The target is a PIN domain-containing protein from the Patescibacteria group, and the sequence used here may be just one domain of it. The binder is a nanobody of 126 residues.

Target sequence: MMKLYLDNSFLNRPFDNPNVVQNRLEAEILFLILRLVRERKVILVNSAMIEYENSLNPFPERKAFIKEFLKNSKIYQNVDEEIYFEAKRIVKKFKIKPIDALHLATAIKAKVDYFITCDYNLVRKFKGKLKVITPLNFLREYEKYKN

Starting nanobody: QVQLVESGGGLVQAGGSLRLSCAASGNFVLFRGWGWYRQTPGSQRELVATIFTMRDDDAGNTNYVDSVKGRFTISGDNAKNTVYLQMSSLKPEDTAVYYCNLITFSRSGRGLQNYWGQGTQVTVSS

This is the structural model for those sequences.
């Protein structure tokens, strides 16, 4: 069963300016993923990095929404020394910010099938084996998976 | 067992500067999510600035509340397990108790470990 890691840029999308069509579409894909998780068609992965970033969210309604969304996860990945050293390697190799590198390293340790982000700079910069993709590209990949 | 000790508060004239320090005791961690918060009587504690650093790198992602951007600078010294808040162009509305916060990732525990200092008073007179 496919394992998905959704970063905080994607989890926050329902609260971003809805007049930007892309924000609205990405929010719709987030809710589709939630339905797939509840139907046991995909597995949602939570992590210490996702919870850390959400703990800094100054908007209580967003913080609460993301907390409730993450209760649908079956897998939680803590941060450890292996993740630390992998994150350092990612920072050096791809010039990716430490927080993003920690998310990627955490997802690699959890052996997720897709890392889904609304940060298109991150998608462009990361050239490792982990599949880092946009919500729209995930939808295209999922439709192929279904046949 | 991590204890946080703030220092550097005090009384200062408007337009002046102060540097707050917060030293953490105990064993070091792989990552440090430092924060400075402030609080006035009768109000909720307000986030002022954050810095996220990896164990061996003092450079990190910083964030500031809009009211202090350009006036305050957060920085870390991981070798001393210490975070700083350089406050410049101080205004009377910056008067508050300032609290140091550290969020860490423990090897032995699940998720986040969250520590708070006891606070240091900053008073800006007009």
């Amino acid at each position: 069963m496919m394992k998905l890691y959704l970063d905080n840029s994607f989890l926050n999308r329902p609260f971003d300016n809805p007049n930007v069509v892309q924000n609205r579409l990405e929010a719709e894909i987030l809710f589709l993923i939630l339905r797939l998780v509840r139907e046991r068609k995909v597995i949602l992965v939570n992590s210490a990095m996702i919870e850390y970033e959400n703990s800094l969210n100054p908007f209580p309604e967003r913080k609460a929404f993301i907390k409730e969304f993450l209760k649908n996860s079956k897998i939680y990945q803590n941060v450890d020394e292996e993740i630390y050293f992998e994150a350092k390697r990612i920072v050096k190799k791809f010039k990716i910010k430490p927080i993003d590198a920690l998310h990627l390293a955490t997802a690699i340790k959890a052996k997720v099938d897709y890392f889904i982000t609304c940060d298109y700079n991150l998608v462009r910069k990361f050239k490792g084996k982990l599949k880092v993709i946009t919500p729209l590209n995930f939808l295209r990949e999922y439709e192929k998976y279904k046949n | 067992q991590v204890q946080l000790v703030e220092s550097g508060g005090g009384l200062v004239q408007a337009g002046g500067s102060l540097r707050l320090s917060c030293a953490a005791s105990g064993n070091f961690v792989l990552f440090r999510g430092w924060g400075w918060y402030r609080q006035t009587p009768g109000s909720q504690r307000e986030l002022v600035a954050t810095i996220f650093t990896m164990r061996d790198d003092d450079a990190g992602n910083t964030n500031y509340v809009d009211s202090v951007k350009g006036r305050f600078t957060i920085s870390g010294d991981n070798a001393k397990n210490t975070v700083y808040l350089q406050m410049s162009s101080l205004k009377p509305e910056d008067t508050a108790v300032y609290y140091c916060n550290l969020i860490t990732f423990s090897r032995s525990g699940r998720g986040l470990q969250n520590y708070w200092g006891q606070g240091t008073q900053v008073t800006v007179s007009s």

The site on the target is mostly helical. One stretch supplies A48, M49, E51, Y52 and L56, another E81, Y84, A87 and K88, and a third P98, I99 and L102. A strand carrying Y76 and a loop running from N78 to D80 add to the surface. Numbering is sequential along each chain and follows no antibody scheme.

All the structures and binding changes described here came from a prediction model, and none was measured in the lab. Each variant was built on the best design up to that point, called the parent sequence, and compared with it.

The first mutation, M54L in CDR2, was disfavored by the calculation. The nanobody's M54 had rested against Y84, A87, K88 and P98 of the target, and with leucine the model could not place the binder confidently. Methionine is long, unbranched and flexible, so it may fit between those residues in a way that a forked side chain cannot. The parent sequence kept its methionine.

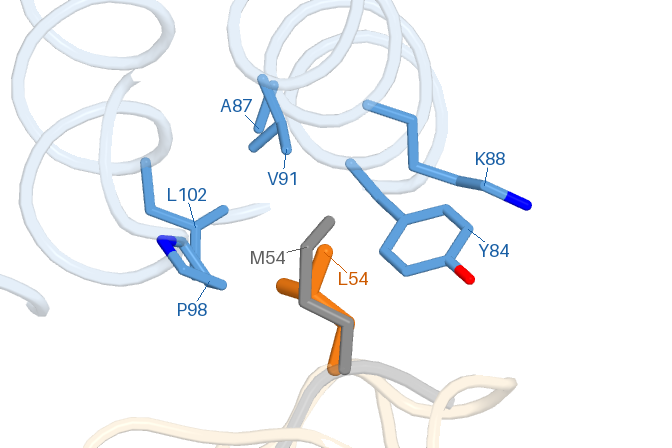
M54L beside the target's Y84, A87, K88, V91, P98 and L102, with the old side chain in gray, the new one in orange and target residues in blue. Only one of the repeated predictions is pictured each time, with dashes for its possible hydrogen bonds; the discussion ignores those that don't recur across predictions.

With L112V in CDR3, predicted affinity was lower. Leucine had touched both E51 and Y52 on the target, whereas valine reached only Y52. Valine is shorter and branches right next to the backbone, either of which might suit this spot poorly. The mutation was dropped.

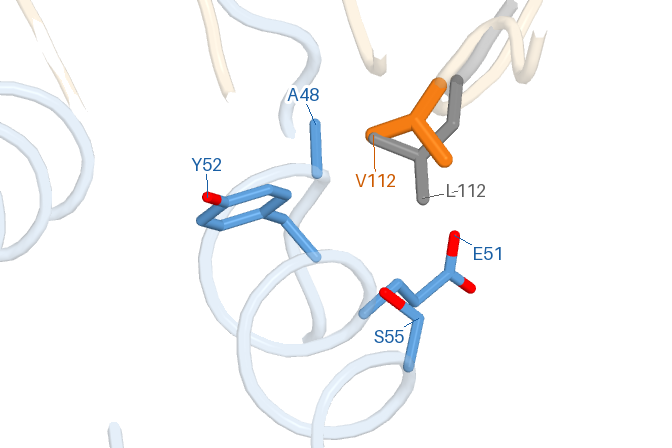
L112V, with the target's A48, E51, Y52 and S55.

The next variant combined L30F and G33T in CDR1, and it was much more likely to bind, by the model. The nanobody's L30 had lain against the target's D80, E81 and Y84; phenylalanine kept those contacts and extended to V79. Glycine 33 had only grazed the target's Y52, while threonine hydrogen-bonded to it, including through a backbone contact, and leaned on the target's L56.

Nearby nanobody residues also gained partners: F31 met the target's Y52, M54 reached L102, and R55 formed a backbone hydrogen bond with Y84. A broader ring at one position and a small hydroxyl-bearing side chain at the other both make chemical sense, but their shares of the gain cannot be separated. This variant became the parent sequence.

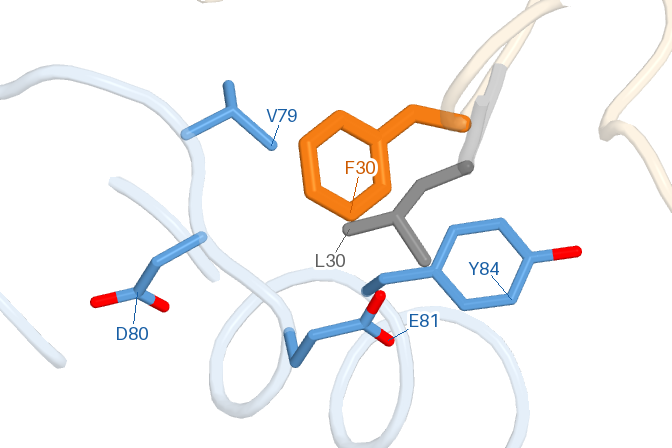
L30F, with the target's V79, D80, E81 and Y84.

T33Y together with R107K was strongly disfavored by the calculation, and no reliable binding pose emerged. The nanobody's T33 had been tucked against the target's Y52 and L56, while R107 in CDR3 had only skimmed N78 and E81. Putting a large ring in place of a small, hydrogen-bonded residue is the more obvious suspect, although the lysine was never tested alone. Neither mutation was kept.

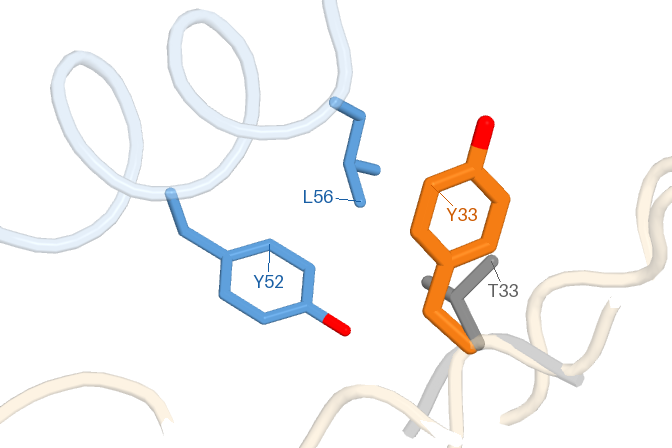
T33Y near the target's Y52 and L56, with the variant laid onto the earlier design's pose.

F31L, on its own in CDR1, lowered predicted affinity sharply. Leucine touched the same target residues as phenylalanine had: M49, Y52 and L102. The visible losses lay elsewhere, in the backbone hydrogen bond from the nanobody's R55 to Y84 and the contact between its L112 and the target's S55. A large flat ring probably fills this hydrophobic patch more completely, so touching the same neighbors need not mean fitting them equally well. F31 stayed.

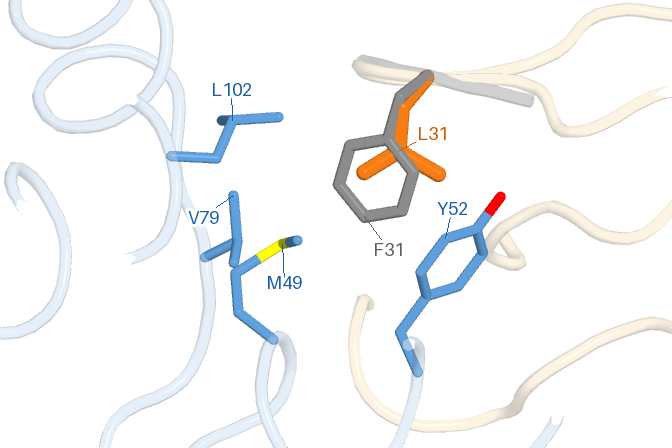
F31L among the target's M49, Y52, V79 and L102.

One residue along, R32W was predicted to be harmless, though no help either. Arginine and tryptophan both just brushed the target's Y52, and a backbone hydrogen bond between the nanobody's D56 and the target's Y84 disappeared without evident cost. Tolerance of such different side chains suggests that position 32 contributes little to the interface. The parent sequence was unchanged.

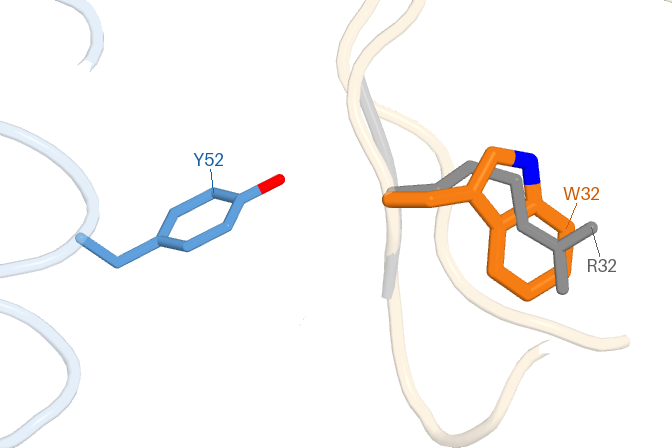
R32W next to the target's Y52.

Pairing F31D with F52P made the nanobody far less likely to bind, by the model, which found no convincing pose. The nanobody's F31 had covered the target's M49, Y52 and L102, and its F52, in CDR2, had covered Y52, P98, I99 and L102. Aspartate would bring a charge to that greasy surface, and proline would remove a large ring while constraining the backbone. Either could account for the result, and both were discarded.

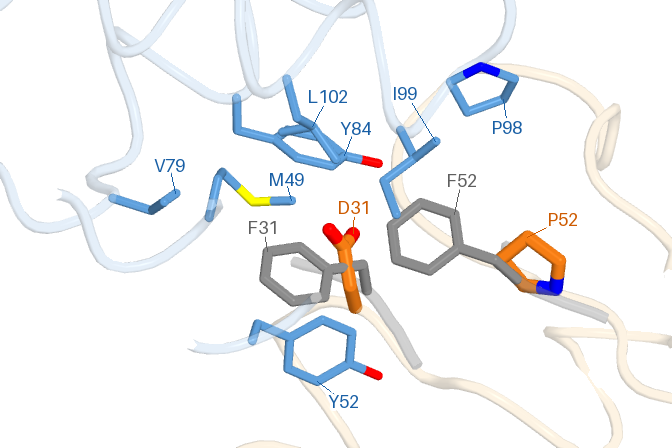
F52P and F31D, laid onto the earlier design's pose, with the target's M49, Y52, V79, Y84, P98, I99 and L102.

The more conservative F52L was also predicted to be very harmful. Phenylalanine had spanned the surface from the target's Y52 across to P98, I99 and L102, and with leucine there was again no dependable pose. Because this was a single mutation, it suggests that hydrophobicity alone is insufficient here and that the ring's size or shape matters. The phenylalanine was retained.

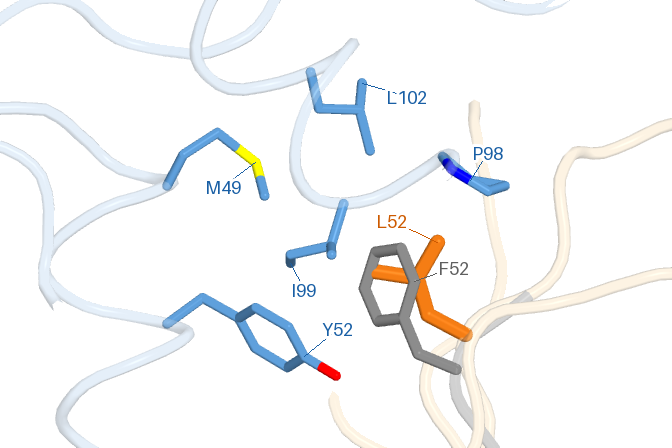
F52L, with the target's M49, Y52, P98, I99 and L102.

I103N in CDR3 was favored by the calculation. Isoleucine had made a backbone hydrogen bond with the target's Y52 and pressed against both Y52 and L56. Asparagine kept the hydrogen bond and the L56 contact, but no longer packed against the tyrosine. Nothing new appeared, so the contacts do not explain the gain. Perhaps a less bulky, polar residue sits more comfortably there. The mutation joined the parent sequence.

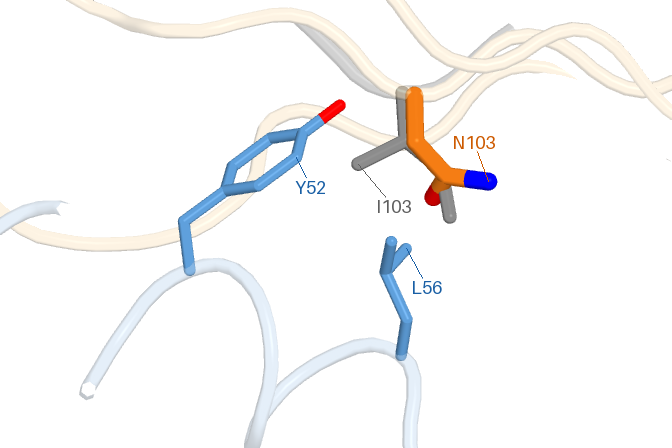
I103N, with the target's Y52 and L56.

A variant carrying F31Y and F105S left predicted affinity about where it was. Tyrosine 31 preserved the contacts with the target's M49, Y52 and L102 and added V79. Serine 105, in CDR3, gave up the phenylalanine's hold on A48 and V79 and came only faintly into contact with Y52. The salt bridge to the target's K88 passed from the nanobody's D56 to D57, and the one between its R107 and E81 was lost.

The result fits a preference for a large aromatic ring at position 31. It could mean that F105 is dispensable, or that a gain from one mutation masked a loss from the other. Neither was carried forward.

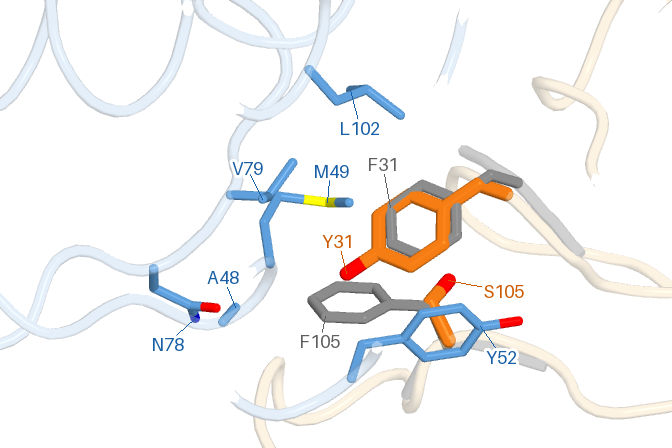
F31Y and F105S, with the target's A48, M49, Y52, N78, V79 and L102.

For F30H with R55K, predicted affinity was much lower. Histidine 30 gained a hydrogen bond to the target's E81 and stayed against E81 and Y84, but let go of V79 and D80. In CDR2, the nanobody's R55 had formed a salt bridge with E81 and both packed against and hydrogen-bonded to Y84; lysine hardly met Y84 at all. The nanobody's F105 also shifted from the target's V79 to Y52. The new hydrogen bond apparently could not offset the losses around both mutations, and the pair was rejected.

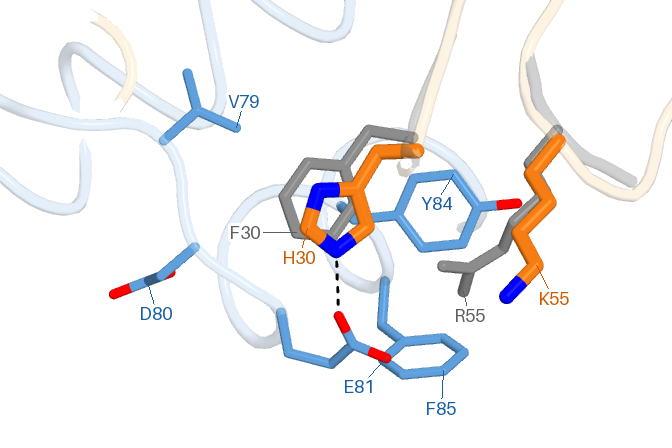
F30H and R55K, with the target's V79, D80, E81, Y84 and F85.

The calculation came down heavily against F30I combined with N103L, leaving the pose uncertain. The nanobody's F30 had stretched over the target's V79, D80, E81 and Y84, an area that isoleucine probably covers less well. Leucine at 103 replaced the asparagine beside the target's Y52 and L56, returning to the kind of hydrophobic side chain that had done less well earlier. Both may have contributed, and the parent sequence stood.

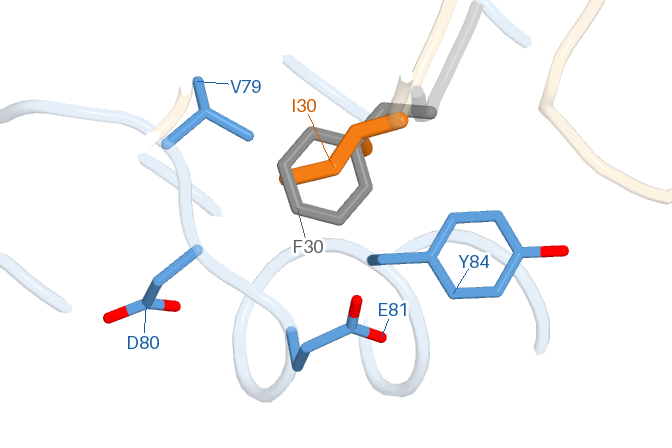
F30I, with the target's V79, D80, E81 and Y84.

F31L returned alongside R110M, and this variant was far less likely to bind, by the model. Leucine again met the target's M49, Y52 and L102. In CDR3, R110 had lain against Y76 and formed a salt bridge with E51, whereas the uncharged methionine found no lasting partner. The nanobody's F105 again traded V79 for Y52, and its L112 left the target's S55. Since F31L had been very unfavorable alone, this says little about the cost of losing the arginine. Both mutations were set aside.

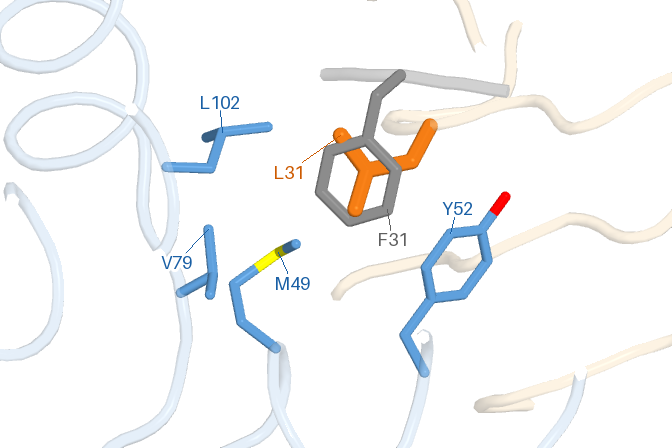
F31L, with the target's M49, Y52, V79 and L102.

F30Q plus R110P was predicted to do substantial harm. Glutamine 30 made only glancing contact with the target's E81 and Y84, and proline 110 held on to neither E51 nor Y76. Elsewhere, the nanobody's M54 lost A87, its D56 lost a backbone hydrogen bond with Y84, and its L112 lost the target's S55, though F105 picked up Y52. The pattern suggests a general loosening that cannot be pinned on either mutation, and neither was adopted.

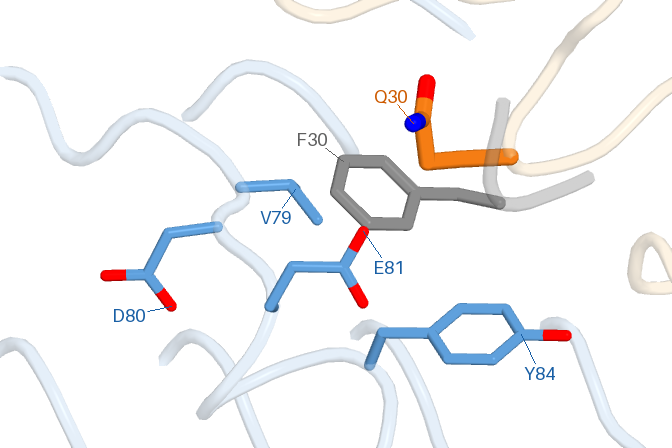
F30Q, with the target's V79, D80, E81 and Y84.

With D57V and L112Q, predicted affinity was higher. The nanobody's D57, in CDR2, had lacked a stable partner, while valine settled against the target's K88, presumably along the hydrocarbon part of the lysine. Glutamine 112 kept the target's Y52 but gave up the leucine's contacts with S55 and L56. Meanwhile the nanobody's A59 reached P98, its framework residue N61 hydrogen-bonded to the backbone of I99, and F105 gained Y52. Its R55 lost both the salt bridge with E81 and its packing against Y84.

Closer contact around K88, P98 and I99 may explain the improvement, but neither mutation was isolated. Valine at 112 had also touched only Y52 and had been disfavored, so either glutamine's longer, polar side chain suits the position better or D57V outweighed a cost. The pair entered the parent sequence.

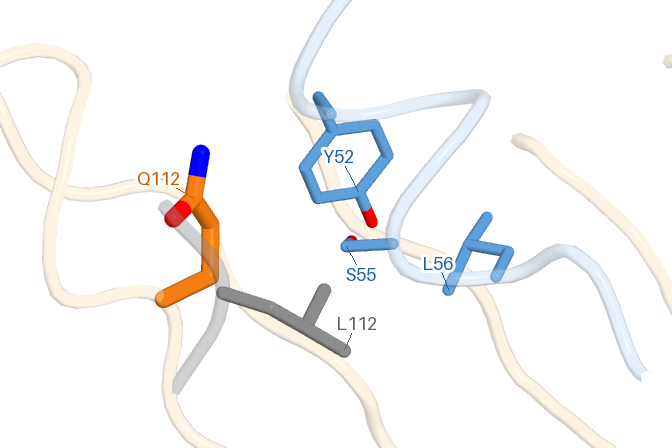
L112Q, with the target's Y52, S55 and L56.

F31H was disfavored by a wide margin in the calculation. Histidine stayed against the target's Y52 and L102 but lost M49. The nanobody's F30 also slipped off V79, and its D56 lost its hydrogen bonds with Y84, although R55 regained some packing there. Histidine is aromatic but smaller and more polar than phenylalanine. Taken with the leucine, aspartate and tyrosine variants, this suggests that position 31 needs a large, mostly nonpolar ring. The phenylalanine remained.

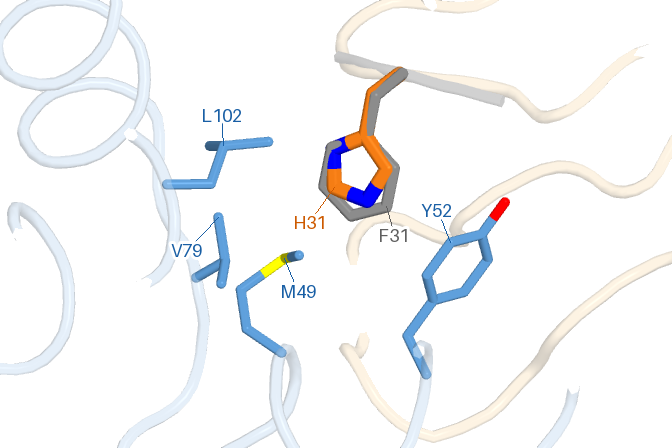
F31H, with the target's M49, Y52, V79 and L102.

R32K with R110G made binding less likely, by the model. Lysine 32 grazed the target's Y52 just as arginine had, while glycine 110 forfeited the salt bridge with E51 and the contact with Y76. The nanobody's R107 also lost its bonds to N78 and E81, and V57 parted from K88. Since position 32 had tolerated tryptophan, R110G is the likelier cause, perhaps through a more flexible CDR3 as well as the missing charge. These mutations were not kept.

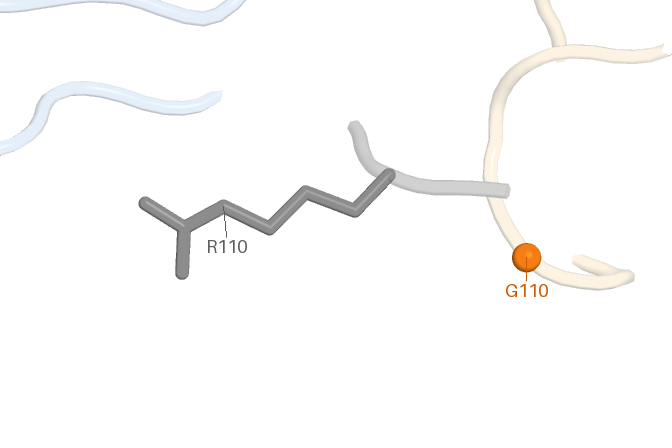
R110G, with the old binder laid onto the new pose and no target residue near enough to be drawn.

The best design overall carried L30F, G33T, D57V, I103N and L112Q. Its predicted affinity was much higher than that of the starting nanobody, and the model was confident about its interface.

Final nanobody: QVQLVESGGGLVQAGGSLRLSCAASGNFVFFRTWGWYRQTPGSQRELVATIFTMRDVDAGNTNYVDSVKGRFTISGDNAKNTVYLQMSSLKPEDTAVYYCNLNTFSRSGRGQQNYWGQGTQVTVSS

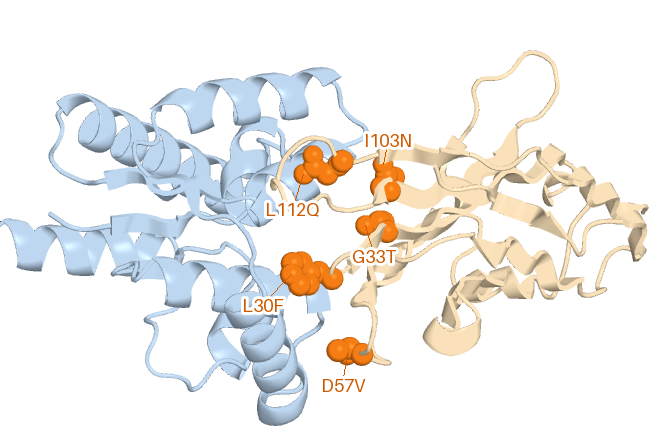
The whole final complex, with the target in pale blue, the nanobody in pale orange and the side chains that differ from the start as orange spheres.

Against this target, the predictions favor large aromatic side chains at the center of the interface. The nanobody's F31 and F52 covered the hydrophobic surface formed by the target's M49, Y52, P98, I99 and L102, and even leucine was a poor substitute for either. Tyrosine at 31 appeared acceptable, though only in a double variant. Phenylalanine also looked best at position 30, over the target's V79 to E81 and Y84, but every comparison there involved a second mutation. At position 54, between the target's Y84, K88 and P98, methionine was preferred to leucine.

Around that core, the predictions favor modest polar residues beside the target's Y52 and L56, with asparagine at 103 supported directly and threonine at 33 as part of a pair. Valine at 57 and glutamine at 112 were likewise favored together. Charged partners are probably worth keeping, with the nanobody's D56 facing K88, R107 facing E81 and R110 facing E51, although none was tested alone. Position 32 offered room to vary. The changes to avoid, by the model, are shrinking or charging the central rings, putting a bulky residue at 33, shortening 112 to valine, and trading broad packing at 30 for a polar contact.